Nanobody variants against FRMPD2

A lysine stands out from a helix of human FERM and PDZ domain-containing protein 2 (FRMPD2), with an aspartate one turn along and an exposed strand edge nearby. This is the site where the nanobody described here sits. All of the structures and binding outcomes that follow come from computation, and none has been measured.

Target sequence: RDLCVVLLNGQHLEVKCDVESTVGAVFNAVTSFANLEELTYFGLAYMKSKEFFFLDSETRLCKIAPEGWREQPQKTSMNTFTLFLRIKFFVSHYGLLQHSLTRHQFYLQLRKDILEERLYCNEEILLQLGVLALQAEFGNYPKEQVESKPYFHVEDYIPASLIERMTALRVQVEVSEMHRLSSALWGEDAELKFLRVTQQLPEYGVLVHQVFSEKRRPEEEMALGICAKGVIVYEVKNNSRIAMLRFQWRETGKISTYQKKFTITSSVTGKKHTFVTDSAKTSKYLLDLCSAQHGFNAQMG

Starting nanobody: EVQLVESGGGLVQPGGSLTLSCAASGFTFSDYRLAWYRQAPGKKRELVAYITSGGSTVYMDSVKGRFTISRDNAKNSVYLQMNSLRAEDTAVYYCAKDVGYAIATGTWAYDYWGQGTLVTVSS

The predicted pose of the binder on its target:
């Protein structure tokens, strides 16, 4: 049987596997193909409702595959099985990563997350990150450039929502001017500066998942951000999220689940904060994710 | 409704063996950690062993090498093979399912205990 794994460089890798194969077997094949050695930061995920859900290595592929994938060798759009190689654990400083290829993967994911608007930052930082990505690919501003002529596609460097707010022309002019005034920098050095900027963002390394308020109408959307430092509670309005509460792990007594409910108990106040998820499976997943992120945080010291 | 039903207890001589079983229903068994606890007369309930969803196992020191926890996800069952039994192993044994995670200690909380199954080790 075949499944597709999307790599962070955009490559779609076709992986042949037995119907009884595990996620771990696929992960090993994919990471070997990509020559990755620092594997502890990565996982395989499936996408549901624009959110990534990481899979345990022991999970059998047939348990998560689309209907008909096991029984039919013929590929269709209805039975295409796609997984994503993603970073699950984000180091606090890129200097903790030992291999340049690992740092490149962090850069690729952070750049993609910025462009696809999974990682938010203000307009000034978005423009700075766009220039850094340009420098990573092209180096210095082209000396032979006529100022009015574009040498890059704005959509490859700047998120669509910012392009809509500023217009493509204004984005092109401002990014070009910032590039022209920038110090010489390209390749890995530009990628490292990109990483330095992004690792300081409030949402760096935050895995965001939709939840709902227990005490309010079902249409009131919230989100939980789970990361190495703790849990962030967001209110979601007009496709925008606003941090309402932050729980560092040291301020968190325990996390528990009951059916679709996910509860955080503060160790400081003793107060319980309960959220509703779409299923018991989702609430259990969020509990496991918190345990994993807490364990990673302790490991980083 | 979550159910955990223990069986397999009985009277056994020191050095003997027993296999305890726990049949589970009412939840997606393969997603959860399962544990065995025991409570000796006049003592507090204590963790004996647990097994993760992935099959990794942990044992209390006094039972290491003698007890083996296992699971069969197809049968929604968890087992405790007890060998080289000693008088101090006399207790009511309970099966449990994870329900939470305590941050300060990094430990899992377990719940939904059945009536237990009695193991008596008598010389």
């Amino acid at each position: 049987r075949d499944l597709c794994v999307v790599l962070l460089n955009g490559q779609h890798l076709e992986v042949k596997c037995d119907v009884e194969s595990t996620v771990g077997a696929v992960f090993n094949a994919v990471t070997s193909f990509a020559n990755l050695e620092e594997l502890t930061y990565f996982g395989l995920a499936y996408m549901k409702s624009k959110e990534f859900f990481f899979l345990d290595s022991e999970t059998r592929l047939c348990k998560i595959a689309p209907e008909g994938w096991r029984e039919q060798p013929q590929k269709t759009s209805m039975n295409t099985f796609t997984l994503f190689l993603r970073i699950k654990f984000f180091v606090s400083h890129y200097g903790l990563l030992q291999h340049s290829l690992t740092r490149h993967q962090f850069y690729l994911q952070l750049r993609k997350d910025i462009l696809e608007e999974r990682l938010y930052c203000n307009e000034e930082i978005l423009l700075q990150l766009g220039v850094l990505a340009l420098q990573a690919e092209f180096g210095n501003y082209p000396k032979e450039q006529v100022e009015s002529k574009p040498y890059f596609h704005v959509e490859d460097y700047i998120p669509a929502s910012l392009i809509e707010r500023m217009t493509a022309l204004r984005v092109q002019v401002e990014v070009s001017e910032m590039h022209r005034l920038s110090s010489a920098l390209w390749g890995e050095d530009a990628e490292l500066k990109f990483l330095r900027v992004t690792q300081q963002l409030p949402e760096y390394g935050v895995l965001v998942h939709q939840v709902f308020s227990e005490k309010r109408r079902p249409e009131e959307e919230m989100a939980l951000g789970i990361c190495a430092k703790g849990v962030i509670v967001y209110e979601v309005k007009n496709n925008s999220r606003i941090a309402m509460l932050r729980f560092q792990w040291r301020e968190t007594g325990k996390i528990s689940t009951y059916q679709k409910k996910f509860t955080i108990t503060s160790s400081v106040t003793g107060k319980k904060h309960t959220f509703v998820t779409d299923s018991a499976k989702t609430s259990k997943y969020l509990l496991d994710l918190c345990s994993a992120q807490h364990g990673f945080n302790a490991q980083m010291g | 409704e979550v159910q955990l039903v223990e069986s397999g207890g009985g009277l056994v001589q020191p050095g003997g063996s027993l296999t305890l079983s726990c049949a589970a229903s009412g939840f997606t068994f393969s997603d959860y950690r399962l544990a065995w606890y025991r409570q000796a007369p006049g003592k507090k309930r204590e963790l004996v062993a647990y097994i993760t969803s992935g099959g990794s196992t942990v044992y209390m020191d006094s039972v290491k090498g003698r007890f083996t926890i296992s699971r069969d996800n197809a049968k929604n069952s968890v087992y405790l093979q007890m060998n080289s039994l000693r008088a101090e192993d006399t207790a009511v044994y309970y099966c449990a399912k994870d329900v939470g995670y305590a941050i300060a200690t990094g430990t899992w909380a377990y719940d939904y205990w059945g009536q237990g199954t009695l193991v008596t080790v008598s010389s």

Residues are numbered sequentially along each chain, with no antibody numbering scheme. In the starting model, the binder's CDR3 runs along the target strand, where V99, Y101 and I103 form backbone hydrogen bonds with target T257, I255 and G253, respectively. Binder D98, Y101 and W108 face the helix, which carries the lysine, K284, and the aspartate, D288. In CDR1, S30 hydrogen-bonds to target K63, and D31 forms salt bridges with target K63 and K281. Each round is compared with the parent, meaning the best design up to that point.

Round 1 makes the replacement Y32W in CDR1, and the variant is predicted to bind far worse. In the parent, binder Y32 rests against target K284. With tryptophan there, the nanobody has no reliable placement on the target, so there are no new contacts to interpret. The larger ring may not fit beside the lysine, and Y32 stays.

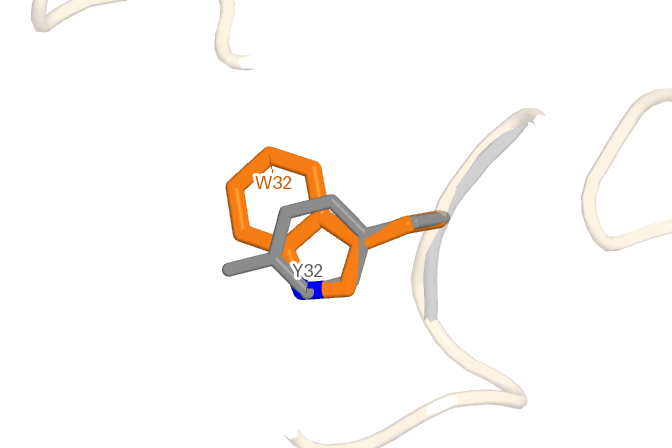
Close-up of Y32W, with the old side chain gray and the new one orange, while blue marks target residues in the views that include them. The close-ups each come from a single predicted structure, whose polar contacts are dashed; some don't hold up in repeat predictions, and the text doesn't count them.

Round 2 tries D98Y in CDR3, for which predicted binding is also much worse. Binder D98 forms a salt bridge with target K284, whereas the tyrosine variant yields no trustworthy complex. A bulky neutral ring cannot supply that charge pairing, which is a likely reason for the loss. The parent is unchanged.

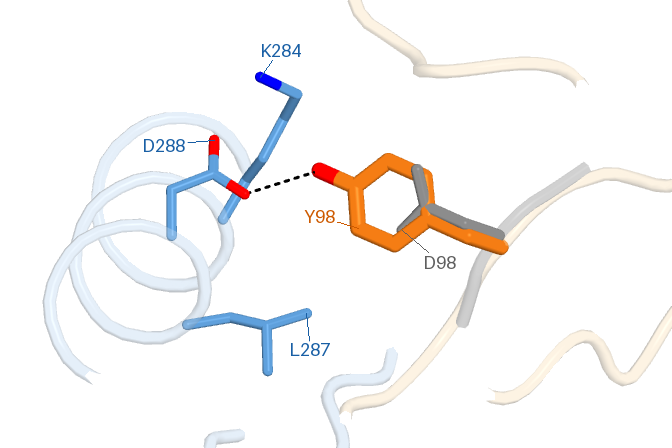
D98Y is shown with target K284, L287 and D288.

In round 3, G55Y in CDR2 is predicted to bind far worse than the parent. Binder G55 has no stable contact with the target, and the variant's position is uncertain, so contacts do not explain the result. The loop may need glycine's backbone freedom or lack room for a ring. Glycine is kept.

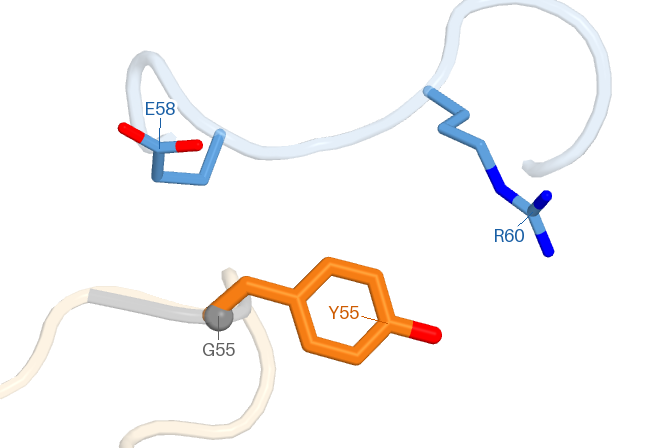
G55Y is shown with target E58 and R60, with the old binder superimposed on the new pose.

Round 4 introduces I103T in CDR3, and the model predicts much worse binding. Besides its backbone bond, binder I103 nestles against target W249, T252, G253 and H294. The threonine variant settles into no dependable pose. Threonine is branched like isoleucine but smaller and polar, so it probably covers this partly aromatic patch poorly. The replacement is dropped.

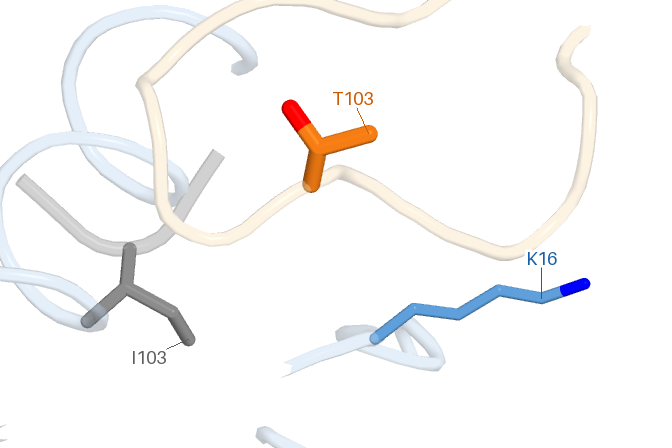
I103T is shown with target K16, with the old binder overlaid on the new pose.

Round 5 makes D98E, which is predicted to bind better. Binder E98 keeps the salt bridge to target K284 and now also packs against that lysine. The extra methylene plausibly gives it the reach to do both, and this seems to outweigh a close approach to the like charge of target D288. Taken with D98Y, the result suggests that the position suits an acid. The D98E variant becomes the parent.

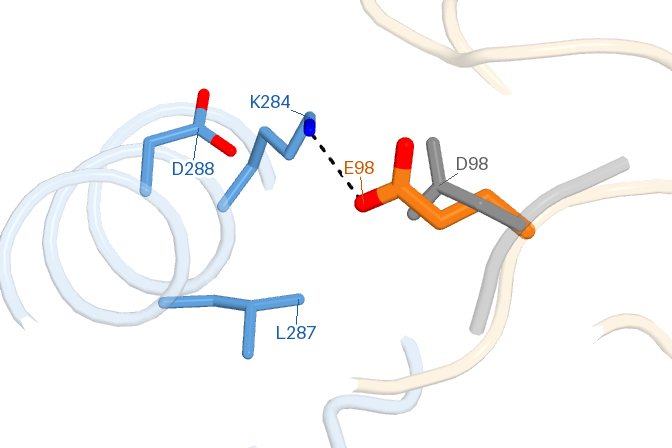
D98E appears beside target K284, L287 and D288.

Round 6 tests W108K in CDR3, and predicted binding is worse. Binder W108 lies across target L287, D288 and S291 on the helix. Lysine trades that packing for a salt bridge with D288 and brings its positive charge close to target K284. Elsewhere, binder D31 loses its salt bridge to target K281 and gains a backbone hydrogen bond to K284. The new charge pair apparently cannot make up for the missing ring and the nearby repulsion, so the parent stands.

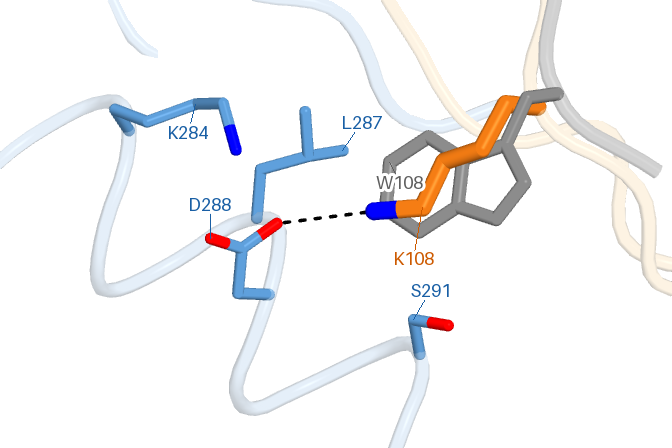
W108K is drawn with target K284, L287, D288 and S291.

Round 7 combines R33W in CDR1 with Y101R in CDR3, and the pair is predicted to bind far worse. In the parent, binder R33 sits near the like charge of target K284, while Y101 packs against target S291 and H294 and hydrogen-bonds to the histidine. The double variant cannot be placed with confidence. Losing the tyrosine's contacts could be responsible, but so could the added bulk at position 33. Neither replacement is kept.

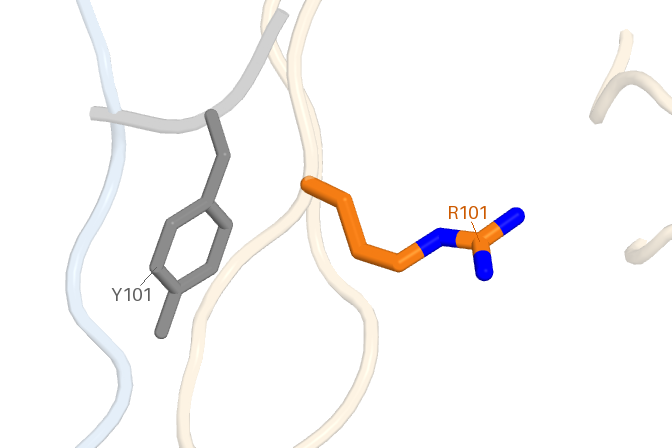
Y101R is shown with the old binder superimposed on the new pose.

With W108S in round 8, the nanobody is expected to bind much worse. The parent's tryptophan covers target L287, D288 and S291, and the serine variant gives no convincing bound arrangement. Serine is presumably too short to span that stretch of helix, and it lacks the charge that lets lysine pair with D288. The parent stays as it is.

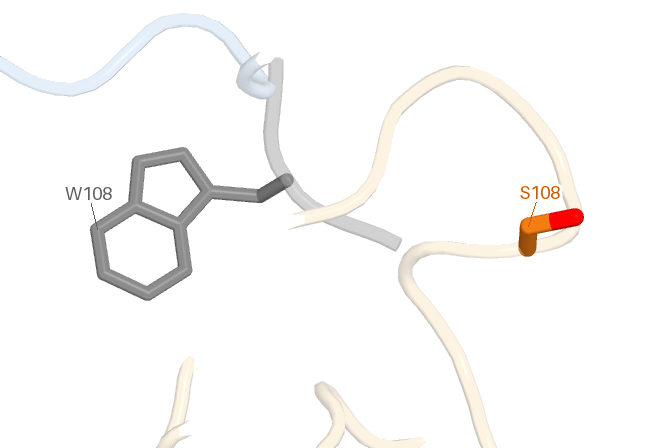
W108S is shown with the old binder overlaid on the new pose.

Round 9 pairs A102Q with W108Y, both in CDR3, and the result is predicted to bind better. Binder A102 only grazes target G253, whereas Q102 lies against K254 on the strand. Binder Y108 retains packing with target L287 and S291 and hydrogen-bonds to D288, as suits a ring tipped with a hydroxyl. Binder Y101 also gains contact with target L287. Either replacement or both could account for the gain, and both pass into the new parent.

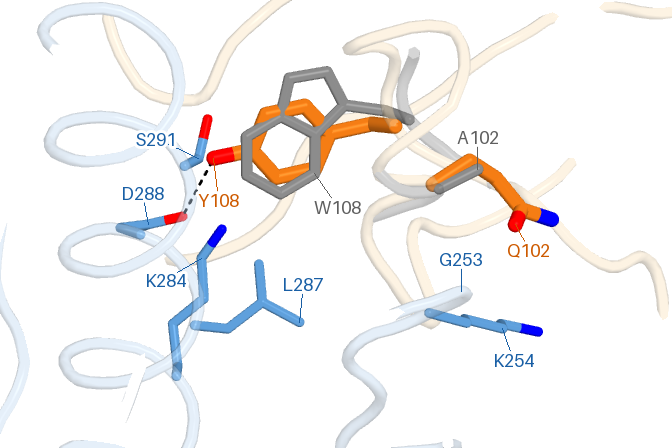
W108Y and A102Q appear with target G253, K254, K284, L287, D288 and S291.

Round 10 makes A109Y in CDR3, and the prediction is for better binding. Binder A109 has no lasting contact with the target, but tyrosine reaches target K254. A ring can lie along the hydrocarbon part of a lysine, and that added packing probably explains the improvement. A109Y is carried forward.

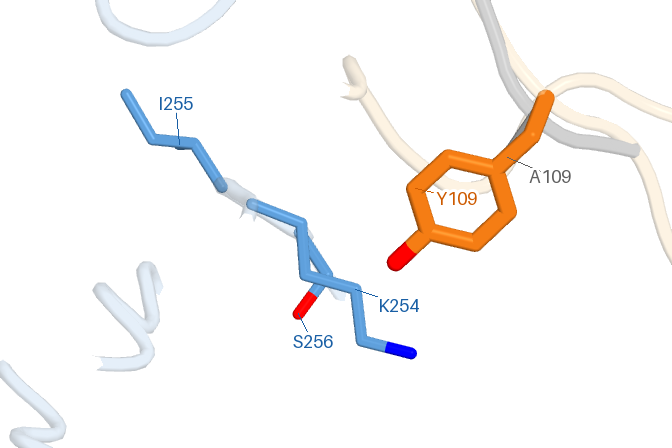
A109Y is drawn beside target K254, I255 and S256.

In round 11, Y108L is predicted to bind far worse. Tyrosine's packing with target L287 and S291 and its hydrogen bond to D288 disappear, and leucine makes no consistent contact in their place. Binder E98 also stops packing against target K284, as does Y101 against L287. A new backbone hydrogen bond from binder G54 to target E58, and the separation of binder R33 from K284, evidently do not compensate. Hydrophobic character alone seems insufficient here, and Y108 remains.

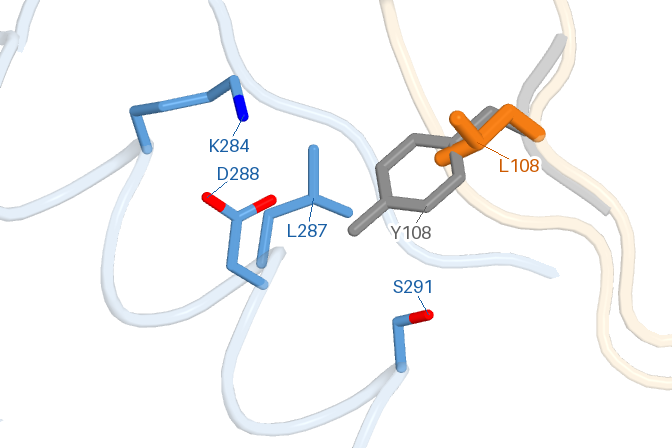
Y108L is shown with target K284, L287, D288 and S291.

Round 12 introduces G100A in CDR3, and modelled binding is much worse. Binder G100 lightly brushes target I255, S256 and L287. Alanine packs against S256, but binder Y108 loses its packing with target S291 and Y109 loses its packing with K254, while binder R33 moves away from K284. The methyl group may act as a wedge that shifts the loop where it passes between strand and helix. The parent keeps its glycine.

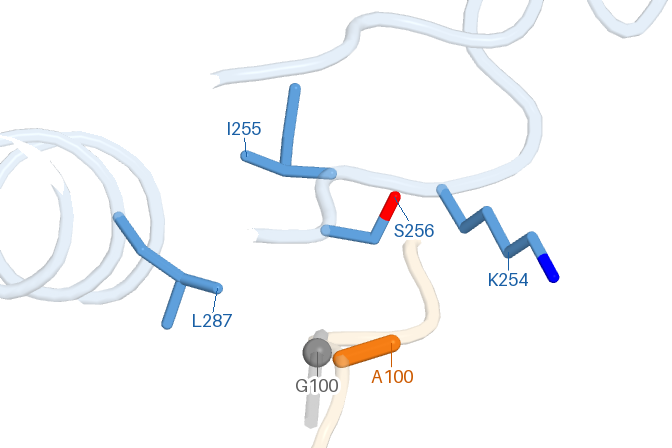
G100A appears with target K254, I255, S256 and L287.

Round 13 tries I103G, which is predicted to bind far worse. The backbone bond to target G253 survives, but the packing against W249, T252, G253 and H294 is gone. The loss comes despite new hydrogen bonds from binder E1 to target Q259 and from S30 to K63, added contact between binder Y101 and target I255, and relief of the like-charge approach at binder R33. This points to the side chain itself as important, and I103 is retained.

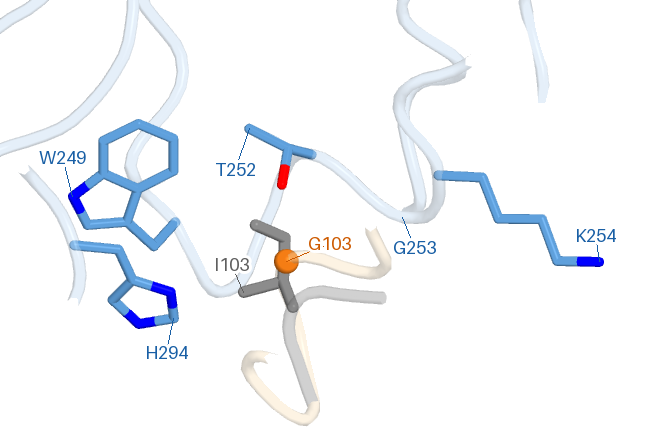
I103G is drawn with target W249, T252, G253, K254 and H294.

Round 14 combines I103M and A104N in CDR3, and predicted binding is about the same. Methionine preserves isoleucine's contacts and adds target I255, while binder N104, like alanine, only skims target G253. Binder G54 gains a backbone hydrogen bond to target E58, and binder Y112 meets target Y258, yet the extra contacts bring no clear benefit. Another sizeable nonpolar residue appears to be tolerated at 103, at least alongside N104. Neither replacement is carried forward.

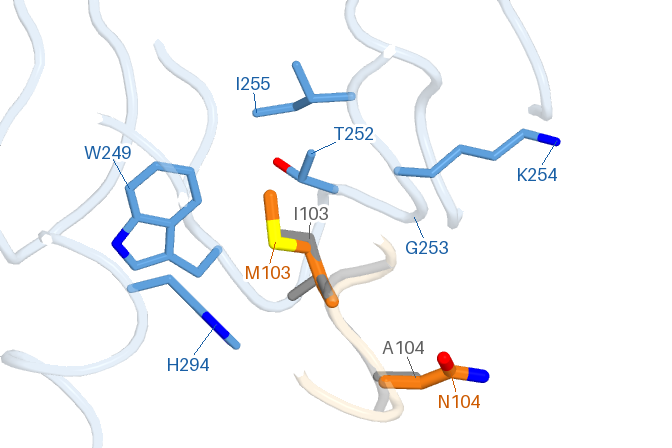
I103M and A104N are shown with target W249, T252, G253, K254, I255 and H294.

The best design of the series is the round 10 variant, carrying D98E, A102Q, W108Y and A109Y. It is predicted to bind far better than the starting nanobody, and its interface is modelled with confidence.

Final sequence: EVQLVESGGGLVQPGGSLTLSCAASGFTFSDYRLAWYRQAPGKKRELVAYITSGGSTVYMDSVKGRFTISRDNAKNSVYLQMNSLRAEDTAVYYCAKEVGYQIATGTYYYDYWGQGTLVTVSS

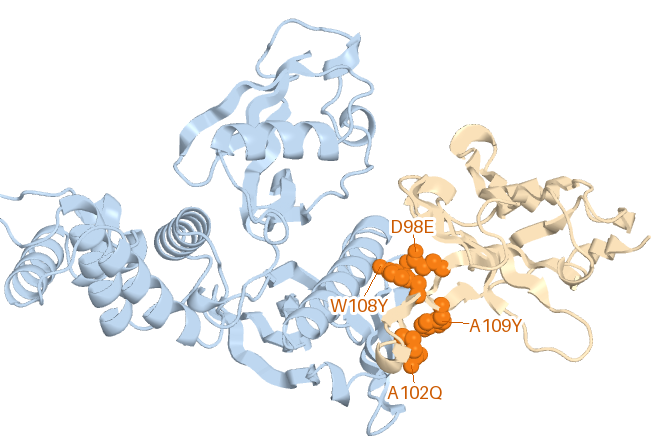
The whole final complex is shown with the target pale blue, the binder pale orange and the side chains that differ from the start as orange spheres.

The predictions favor a binder whose CDR3 pairs with the target strand through the backbone of positions 99, 101 and 103 while covering the neighboring helix. At target K284, they favor an acid at binder position 98, glutamate over aspartate, with Y32 alongside. Position 103 needs a substantial nonpolar side chain against target W249 and H294. Position 108 does best with an aromatic ring over target L287 and S291, and a tyrosine at 109 adds packing with target K254. Binder Y101 is worth keeping for its contacts with target L287, S291 and H294, although it is never varied alone. The case for Q102 is weaker, since its contact with K254 is not among those of the final model.

The predictions argue against threonine or glycine at binder position 103, against lysine, serine or leucine at 108, and against tryptophan at 32 or tyrosine at 98. They also favor leaving G55 and G100 alone: neither makes much contact with the target, yet a ring at the first or a single methyl at the second is predicted to weaken binding greatly.